# Fitting a nanobody to a DUF5615 domain

How can a binder hold a surface where greasy side chains sit among charges of both signs? This site on a bacterial DUF5615 domain-containing protein mixes leucines with lysines and acids, mostly on helices. Covering hydrocarbon is generally rewarded, but a charged group stripped of water needs a partner.

Target: MKFMIDRCAGRRLAAWLRNNGHDVLEAHALGPDPGDEALLERAAAEGRVFITLDKDYGELIFLHRVSHSGLIRLPDLTMSERIALVEKLIKDYRSQMELGCVITIQAGRVRTSSPTDYRHQANDNHK

Starting nanobody: QVQLQESGGGLVQPGGSLRLSCAASGTISRSFLIGWYRQAPGKERELVASIDNDKSTTYAESVEGRFTISRDNVKNTLYLQMNSLKPEDTAMYYCRDILETSWGQGTQVTVSS

Modelled complex:
């Protein structure tokens, strides 16, 4: 799969993903920070699932309706926990990631929000 | 709400073995991803092994080849088989679903001559 790894998500996760055959772009490798919206839009333009720990990306997607190709918001985990969780998420949620779902952890559970849910909120007046 | 109870720790000589157990009033059999952690005095708590609900496993470099994590979904119990124990394995050991925030009491493993 194609991923973009946010600055806070760590280089070891990016390395693990590459070693497992994924196409990874690390946000820190893009030079000076272009801002959260620009990163998310670039990930969308390249068909990359965006991996972050930052809560602000949910606001960009759901409130400000910034384009995206999927998001994984990880809880505050150690790097070893983060890698174990991402491995399991790719195994179990590949189809949701390919559909551009937003995947979060809420109250100790994996939650997914599909683009259909996002689209209905944005275009609720259409018949 | 789920209280995990670790057991099986003890004092062992270098090269020895121990088997840790973790039981819950609830749902080890239904955990998406669960692991064994350890914390030595003055050190951060670290994940040493994990197992998912399909029984796929991961291990820290420091324990790979020596430790084996397993789960018994019928008994609702998580195990850590520790072989070839070293003094640096001395720590308090904990089990926890990786997505939960609470910790049990732990079980002490002491490896000394």
């Amino acid at each position: 799969m194609k991923f973009m790894i946010d600055r806070c998500a760590g280089r070891r996760l990016a390395a693990w993903l590459r070693n497992n055959g994924h196409d990874v772009l690390e946000a820190h490798a893009l030079g000076p920070d272009p801002g959260d919206e620009a990163l998310l839009e670039r990930a969308a333009a390249e068909g990359r699932v965006f991996i972050t720990l930052d809560k602000d990306y949910g606001e960009l997607i759901f409130l400000h309706r910034v384009s995206h190709s999927g998001l994984i918001r990880l809880p505050d985990l150690t790097m070893s926990e983060r890698i174990a969780l991402v491995e399991k998420l790719i195994k179990d949620y590949r189809s949701q990631m390919e559909l551009g779902c937003v995947i979060t952890i809420q109250a100790g559970r994996v939650r997914t929000s599909s683009p259909t849910d996002y689209r209905h909120q944005a275009n609720d007046n259409h018949k | 709400q789920v209280q995990l109870q670790e057991s099986g720790g003890g004092l062992v000589q270098p090269g020895g073995s121990l088997r840790l157990s973790c039981a819950a009033s609830g749902t080890i059999s239904r955990s998406f991803l669960i692991g064994w952690y350890r914390q030595a005095p003055g050190k951060e708590r670290e994940l040493v092994a994990s197992i998912d609900n399909d029984k796929s496993t991961t291990y820290a470099e420091s324990v790979e080849g020596r430790f084996t994590i397993s789960r018994d979904n019928v008994k609702n119990t998580l195990y850590l088989q520790m072989n070839s124990l070293k003094p640096e394995d001395t720590a308090m050991y904990y089990c926890r679903d990786i997505l939960e925030t609470s910790w049990g009491q732990g079980t002490q493993v002491t490896v000394s001559s």

Numbering runs sequentially along each chain, without an antibody scheme. All structures and binding effects here are model predictions, and experiments might disagree. Each variant is compared with the working design, the best so far, which begins as the starting nanobody.

## 1. Positions 54, 56 and 100

Is the binder weaker or stronger with D54R, S56N and E100K? Much weaker, by prediction. Originally, the binder's CDR2 residue Asp54 forms salt bridges with target Lys88 and Lys91, Ser56 hydrogen-bonds to that Lys91, and Glu100 has no steady partner. Arginine could repel the lysines, but the variant has no reliable pose, and no swap can be singled out.

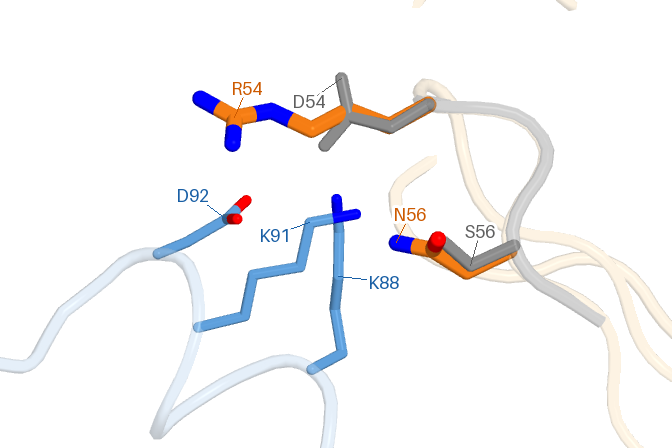
D54R and S56N laid onto the earlier pose near target Lys88, Lys91 and Asp92, with old side chains gray, new ones orange and target residues blue. Throughout, dashed lines are the polar contacts of just the one model drawn; the description keeps to bonds found in a majority of the models.

## 2. Positions 52, 54, 56 and 58

Would you rate D52E, D54E, S56D and T58H as positive, negative or null for affinity? Strongly negative, the model suggests. The binder's Asp52 and Asp54 already pair with target Lys88 and Lys91, while Thr58 only grazes the helix. The variant finds no convincing placement. Longer and more numerous acids may miss the lysines or repel target Glu87 and Asp92.

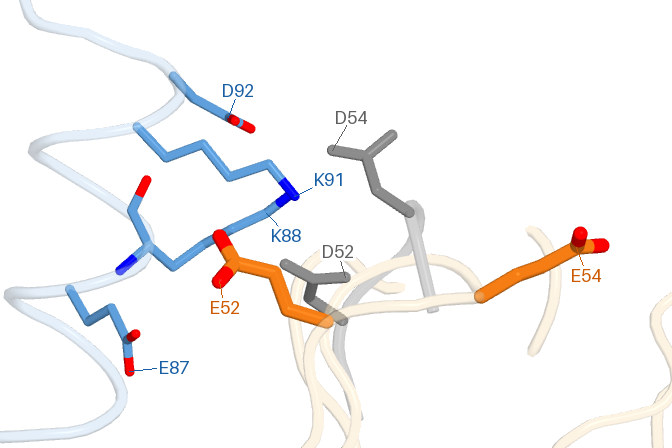
D52E and D54E laid onto the earlier pose near target Glu87, Lys88, Lys91 and Asp92.

## 3. Position 33

Does L33W tend to improve or spoil binding? It is predicted to spoil it badly. The binder's Leu33, in CDR1, rests against target Ala84. With tryptophan the model cannot settle on a pose, perhaps because the double ring needs more room than the helix allows.

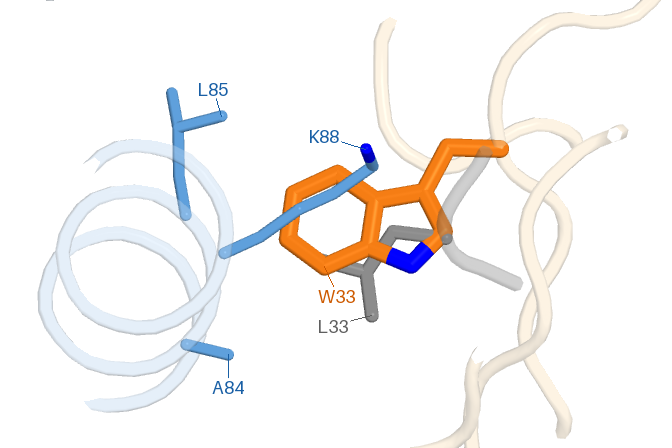
L33W beside target Ala84, Leu85 and Lys88.

## 4. Positions 54, 96 and 99

Is it true that D54A, R96P and L99F loosen the binder's hold? True, and greatly, in the model. The swaps remove the binder's Asp54 salt bridges and the one from Arg96 to target Glu81. They also enlarge Leu99, which nestles against target Leu85, Ile105 and Gly108. Any of these could explain why no dependable pose emerges.

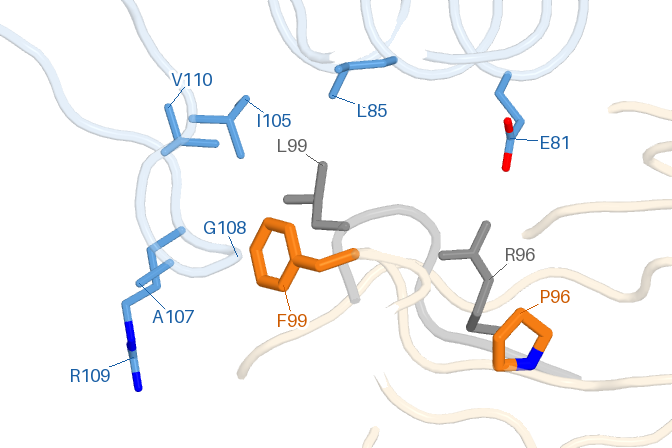
L99F and R96P laid onto the earlier pose near target Glu81, Leu85 and Ile105.

## 5. Positions 32, 54, 58 and 100

Do F32Y, D54R, T58S and E100K make this a weaker binder? No, a stronger one is predicted, and it becomes the working design.

The binder's Tyr32 keeps phenylalanine's packing against target Leu85, Lys88, Tyr93 and Val110, and also reaches Leu89 and Asp92. It gains hydrogen bonds to target Asp92 and the Lys88 backbone, plus a backbone-to-backbone bond with Gly108. The binder's Arg54 forms a salt bridge with target Asp92, a like charge for the old aspartate. The binder's Ser58 hydrogen-bonds to target Glu87 and Lys88, and its Lys100 touches Gly108.

These gains seem to outweigh the lost salt bridges from binder positions 52 and 54 to the target lysines, though no swap earns sole credit. D54R and E100K also appear in the first variant, so their company evidently matters.

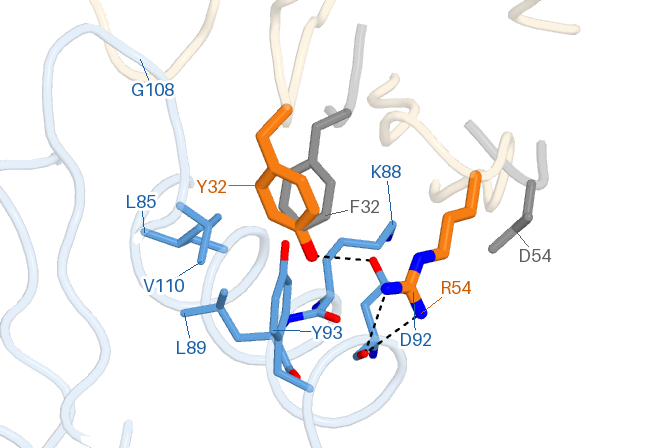
F32Y and D54R among target Leu85, Lys88, Leu89, Asp92 and Tyr93.

## 6. Position 31

Is the binder weaker or stronger with S31I? Far weaker, as modelled. The binder's Ser31 just brushes target Gly108, and isoleucine makes no lasting contact. Neighbouring Tyr32 loses its packing on target Asp92 and its bonds to the Lys88 and Gly108 backbones. The branched side chain may unsettle CDR1 in this particular design.

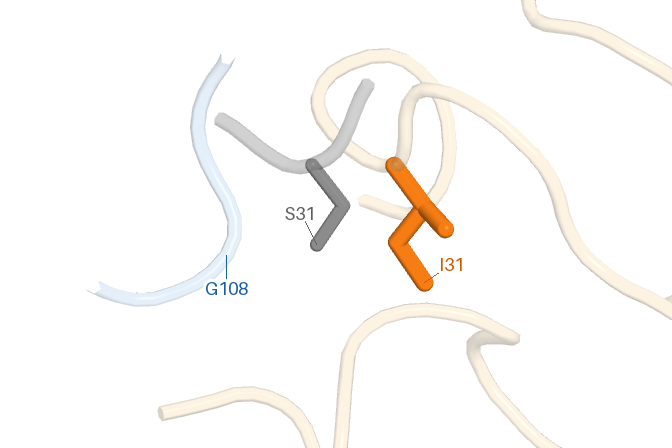
S31I beside target Gly108.

## 7. Position 57

Is T57W positive, negative or null for affinity? Strongly negative, by prediction. Either side chain only skims target Lys88, so direct contacts explain little. Elsewhere, the binder's Leu33 leaves target Leu85, and its Tyr32 and Arg54 lose bonds to the target backbone, suggesting that the bulk disturbs the loops indirectly.

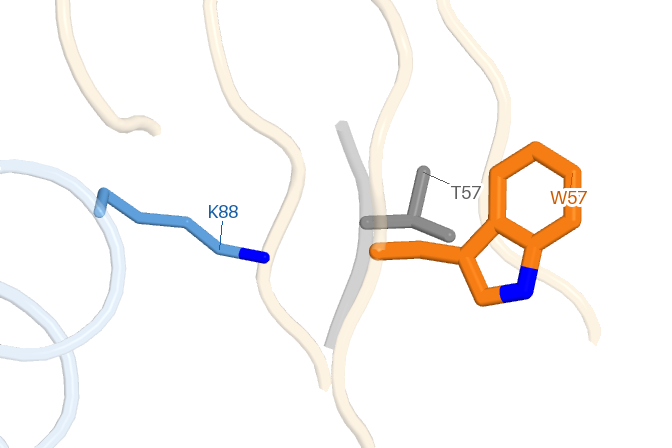
T57W beside target Lys88.

## 8. Positions 50, 56, 97 and 99

Do S50D, S56I, D97S and L99Y improve or spoil binding? They are expected to spoil it severely. The binder's Ser50 and Asp97 hardly meet the target. Isoleucine, however, cannot supply Ser56's hydrogen bond to target Lys91, and tyrosine may crowd Leu99's spot by target Ile105. With no trustworthy pose, these remain guesses.

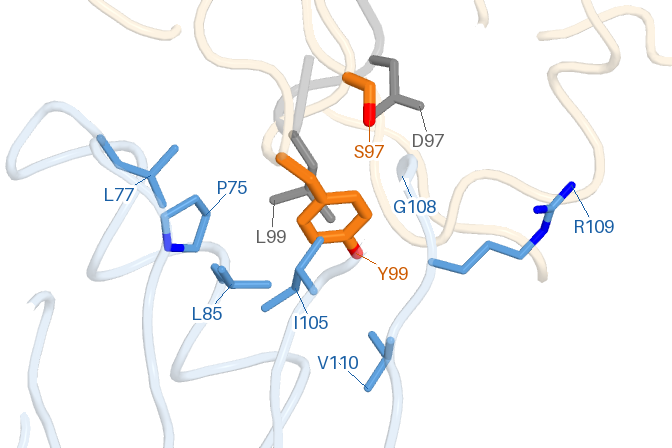
L99Y and D97S near target Leu85, Ile105 and Gly108.

## 9. Positions 54, 57 and 99

Is it true that the variant with R54E, T57S and L99R binds less tightly? True, far less tightly in the model, which cannot place it with confidence. Binder position 54 would turn from a partner of target Asp92 into a like charge, and Arg99 would bring charge to a greasy patch. Both are plausible causes, while the binder's Thr57 has little contact to lose.

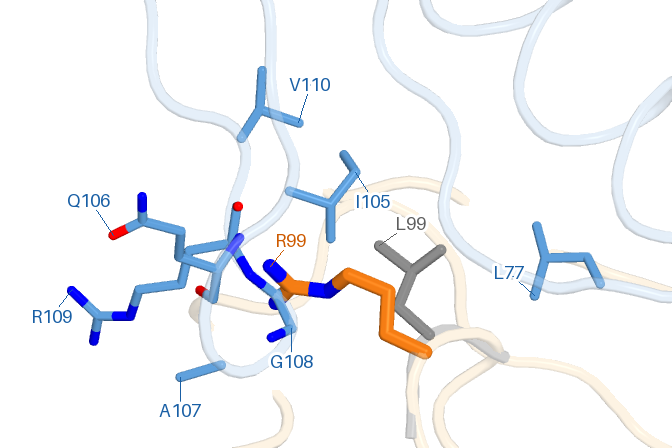
L99R laid onto the earlier pose near target Leu77, Ile105 and Gly108.

## 10. Positions 50, 52 and 56

Do S50R, D52N and S56Q make this a weaker binder? Yes, much weaker by prediction, with no clear pose. All three binder positions lie near target Lys88. Adding a long positive side chain while removing an acid may make that lysine unwelcome, though the swaps are not tested apart.

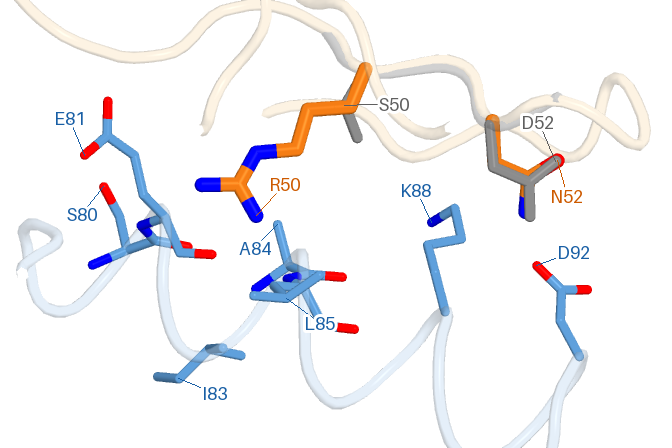
D52N and S50R laid onto the earlier pose near target Ala84, Lys88 and Asp92.

## 11. Positions 31, 32, 33 and 56

Is the binder weaker or stronger with S31E, Y32K, L33F and S56A? The model says far weaker and offers no firm placement. The binder gives up Tyr32's broadly packed ring and Ser56's bond to target Lys91, and enlarges Leu33 beside target Leu85. Losing the ring is a likely contributor, but is not isolated.

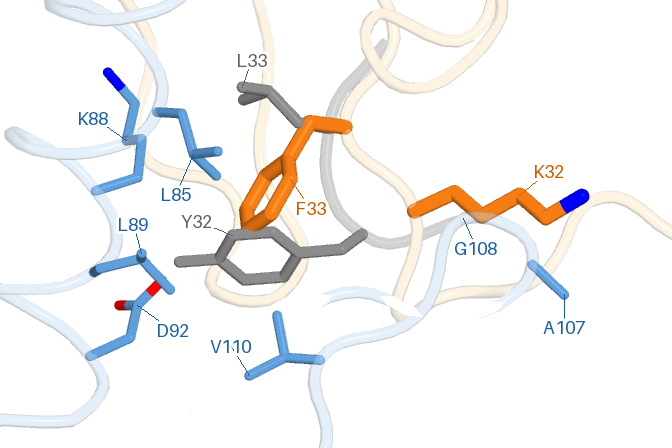
Y32K and L33F laid onto the earlier pose near target Leu85, Lys88 and Asp92.

## 12. Position 52

How would you rate D52E for affinity: positive, negative or null? Sharply negative, the prediction says. The binder's Asp52 lies against target Lys88, close to the like charge of Asp92. Glutamate keeps the charge and adds one methylene, yet no credible pose remains. The extra length may crowd the lysine or bring the acids closer.

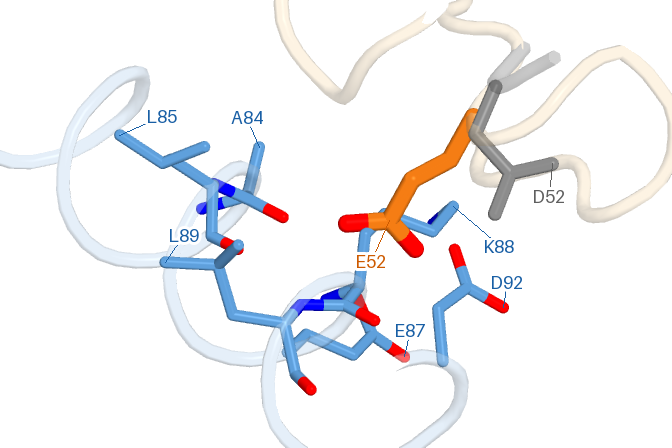
D52E laid onto the earlier pose near target Lys88 and Asp92.

## 13. Positions 32, 52, 56 and 99

Do Y32W, D52F, S56A and L99A help or harm binding? They do great harm, as computed, leaving the pose uncertain. The binder gains bulk at two positions touching target Lys88, loses its hydrogen bond to Lys91, and shortens the leucine covering target Leu85 and Ile105. Crowding and lost contact could both contribute.

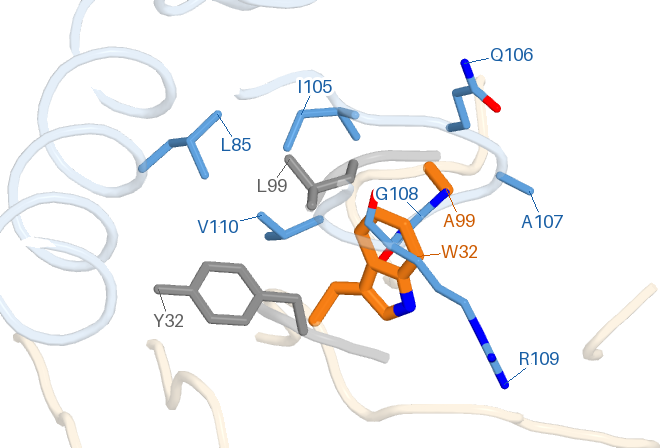
Y32W and L99A laid onto the earlier pose near target Leu85, Ile105 and Val110.

## 14. Position 56

Is it true that the S56N variant binds less tightly? False; it is predicted to bind more tightly and becomes the working design. The binder's Ser56 touches target Lys88 and hydrogen-bonds to Lys91, whereas Asn56 packs against both and hydrogen-bonds to Asp92. Its longer amide seems to suit this mixed-charge patch. The binder's Leu33 and Ser50 also gain contacts with target Lys88, although Tyr32 loses its Gly108 bond.

This design differs from the first variant only by F32Y and T58S, so one or both apparently let the other swaps work.

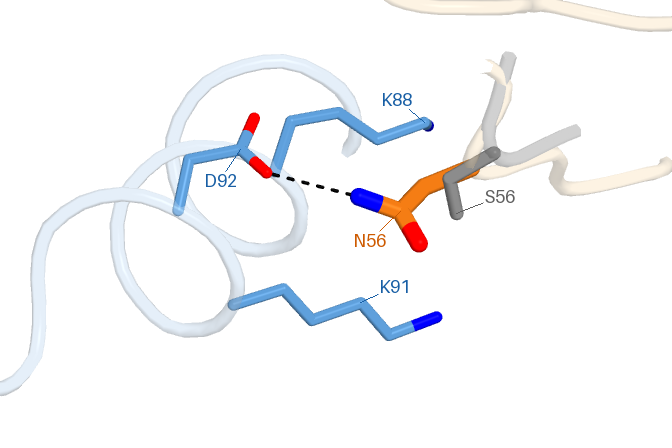
S56N beside target Lys88, Lys91 and Asp92.

## 15. Positions 31, 52, 54 and 100

Do S31I, D52S, R54G and K100A make this a weaker binder? No, predicted binding is about the same, and the working design stays. The binder loses Arg54's salt bridge to target Asp92, but Ser52 replaces a like charge with a hydrogen bond to that acid while still touching Lys88. These effects may cancel. The binder's Ile31 and Ala100 make no steady contact.

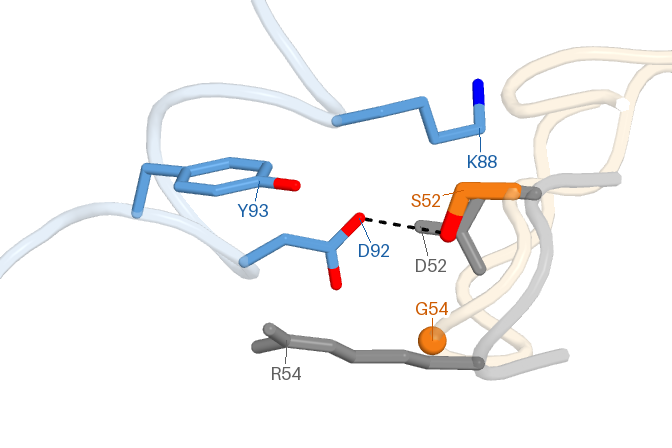
D52S and R54G near target Lys88, Asp92 and Tyr93.

## 16. Position 52

Is the binder weaker or stronger with D52G? Much weaker, in the model. Glycine all but gives up Asp52's contact with target Lys88, and the binder's Leu33 and Ser50 lose that lysine too. Since serine is tolerated in the previous variant, a small polar side chain may matter here more than charge.

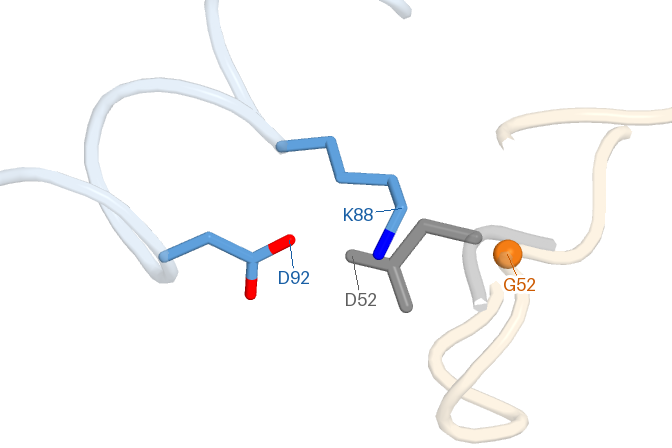
D52G near target Lys88 and Asp92.

## 17. Position 56

Is N56I positive, negative or null for affinity? Heavily negative, by prediction. Isoleucine cannot repeat asparagine's hydrogen bond to target Asp92, and it loses the packing on both lysines. The pose shifts, with the binder's Tyr32 losing its bond to the target Lys88 backbone and its Leu33 moving from Leu85 to Ala84. This spot appears to need a well-fitted polar group.

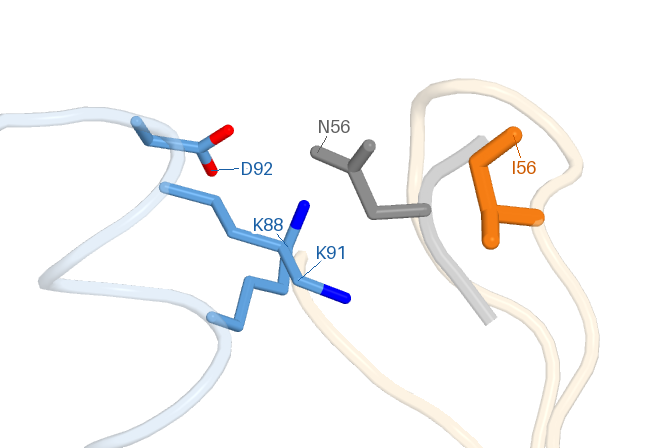
N56I near target Lys88, Lys91 and Asp92.

## 18. Positions 30, 31 and 101

Do R30E, S31I and T101G tend to improve or spoil binding? They are predicted to improve it, giving a new working design. None of the new residues steadily touches the target, so contacts do not explain the gain. Replacing the binder's Arg30 might ease repulsion from target Arg109, which it grazes. S31I, damaging alone earlier, is tolerated in this setting.

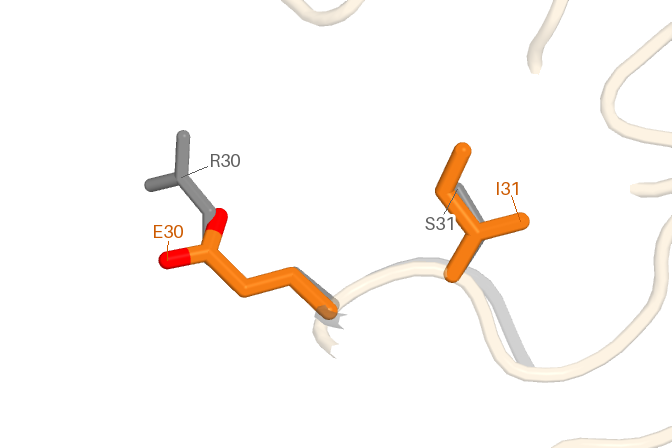
R30E and S31I, with no target residue close enough to be drawn.

## What this target wants

That last variant is the best overall, with a confidently modelled interface and far better predicted binding than the start. It carries R30E, S31I, F32Y, D54R, S56N, T58S, E100K and T101G.

Final design: QVQLQESGGGLVQPGGSLRLSCAASGTISEIYLIGWYRQAPGKERELVASIDNRKNTSYAESVEGRFTISRDNVKNTLYLQMNSLKPEDTAMYYCRDILKGSWGQGTQVTVSS

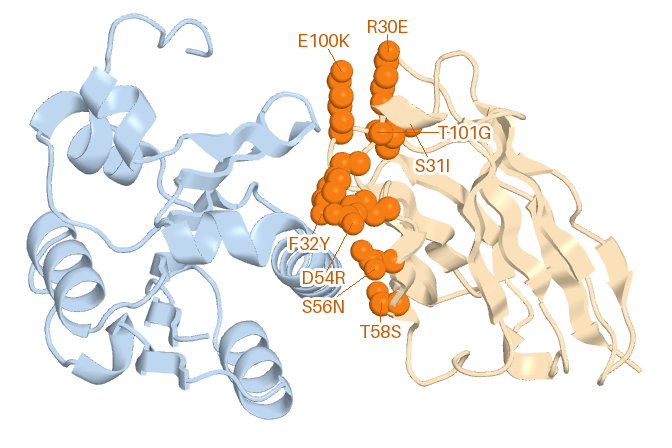
The final complex, with the target pale blue, the binder pale orange and side chains that differ from the start as orange spheres.

The predictions favor tyrosine at binder position 32, where it covers the target's hydrophobic patch and hydrogen-bonds to Asp92 and the Lys88 backbone. Leucines at binder positions 33 and 99 flank it on target Leu85. Target Glu81 is held by the binder's Tyr37 and Arg96, with Leu47 and Ile98 packed alongside, though none of these four is tested alone.

Around target Lys88, Lys91 and Asp92, the predictions favor compact polar side chains on the binder: serine at 50 and 58, aspartate or perhaps serine at 52, and asparagine at 56. The binder's Arg54 rests against target Asp92 but appears replaceable when Ser52 is present.

They disfavor tryptophan at binder positions 33 and 57, glutamate or glycine at 52, and isoleucine at 56. Every variant that replaces the binder's Leu99 also fares badly, though always alongside other swaps.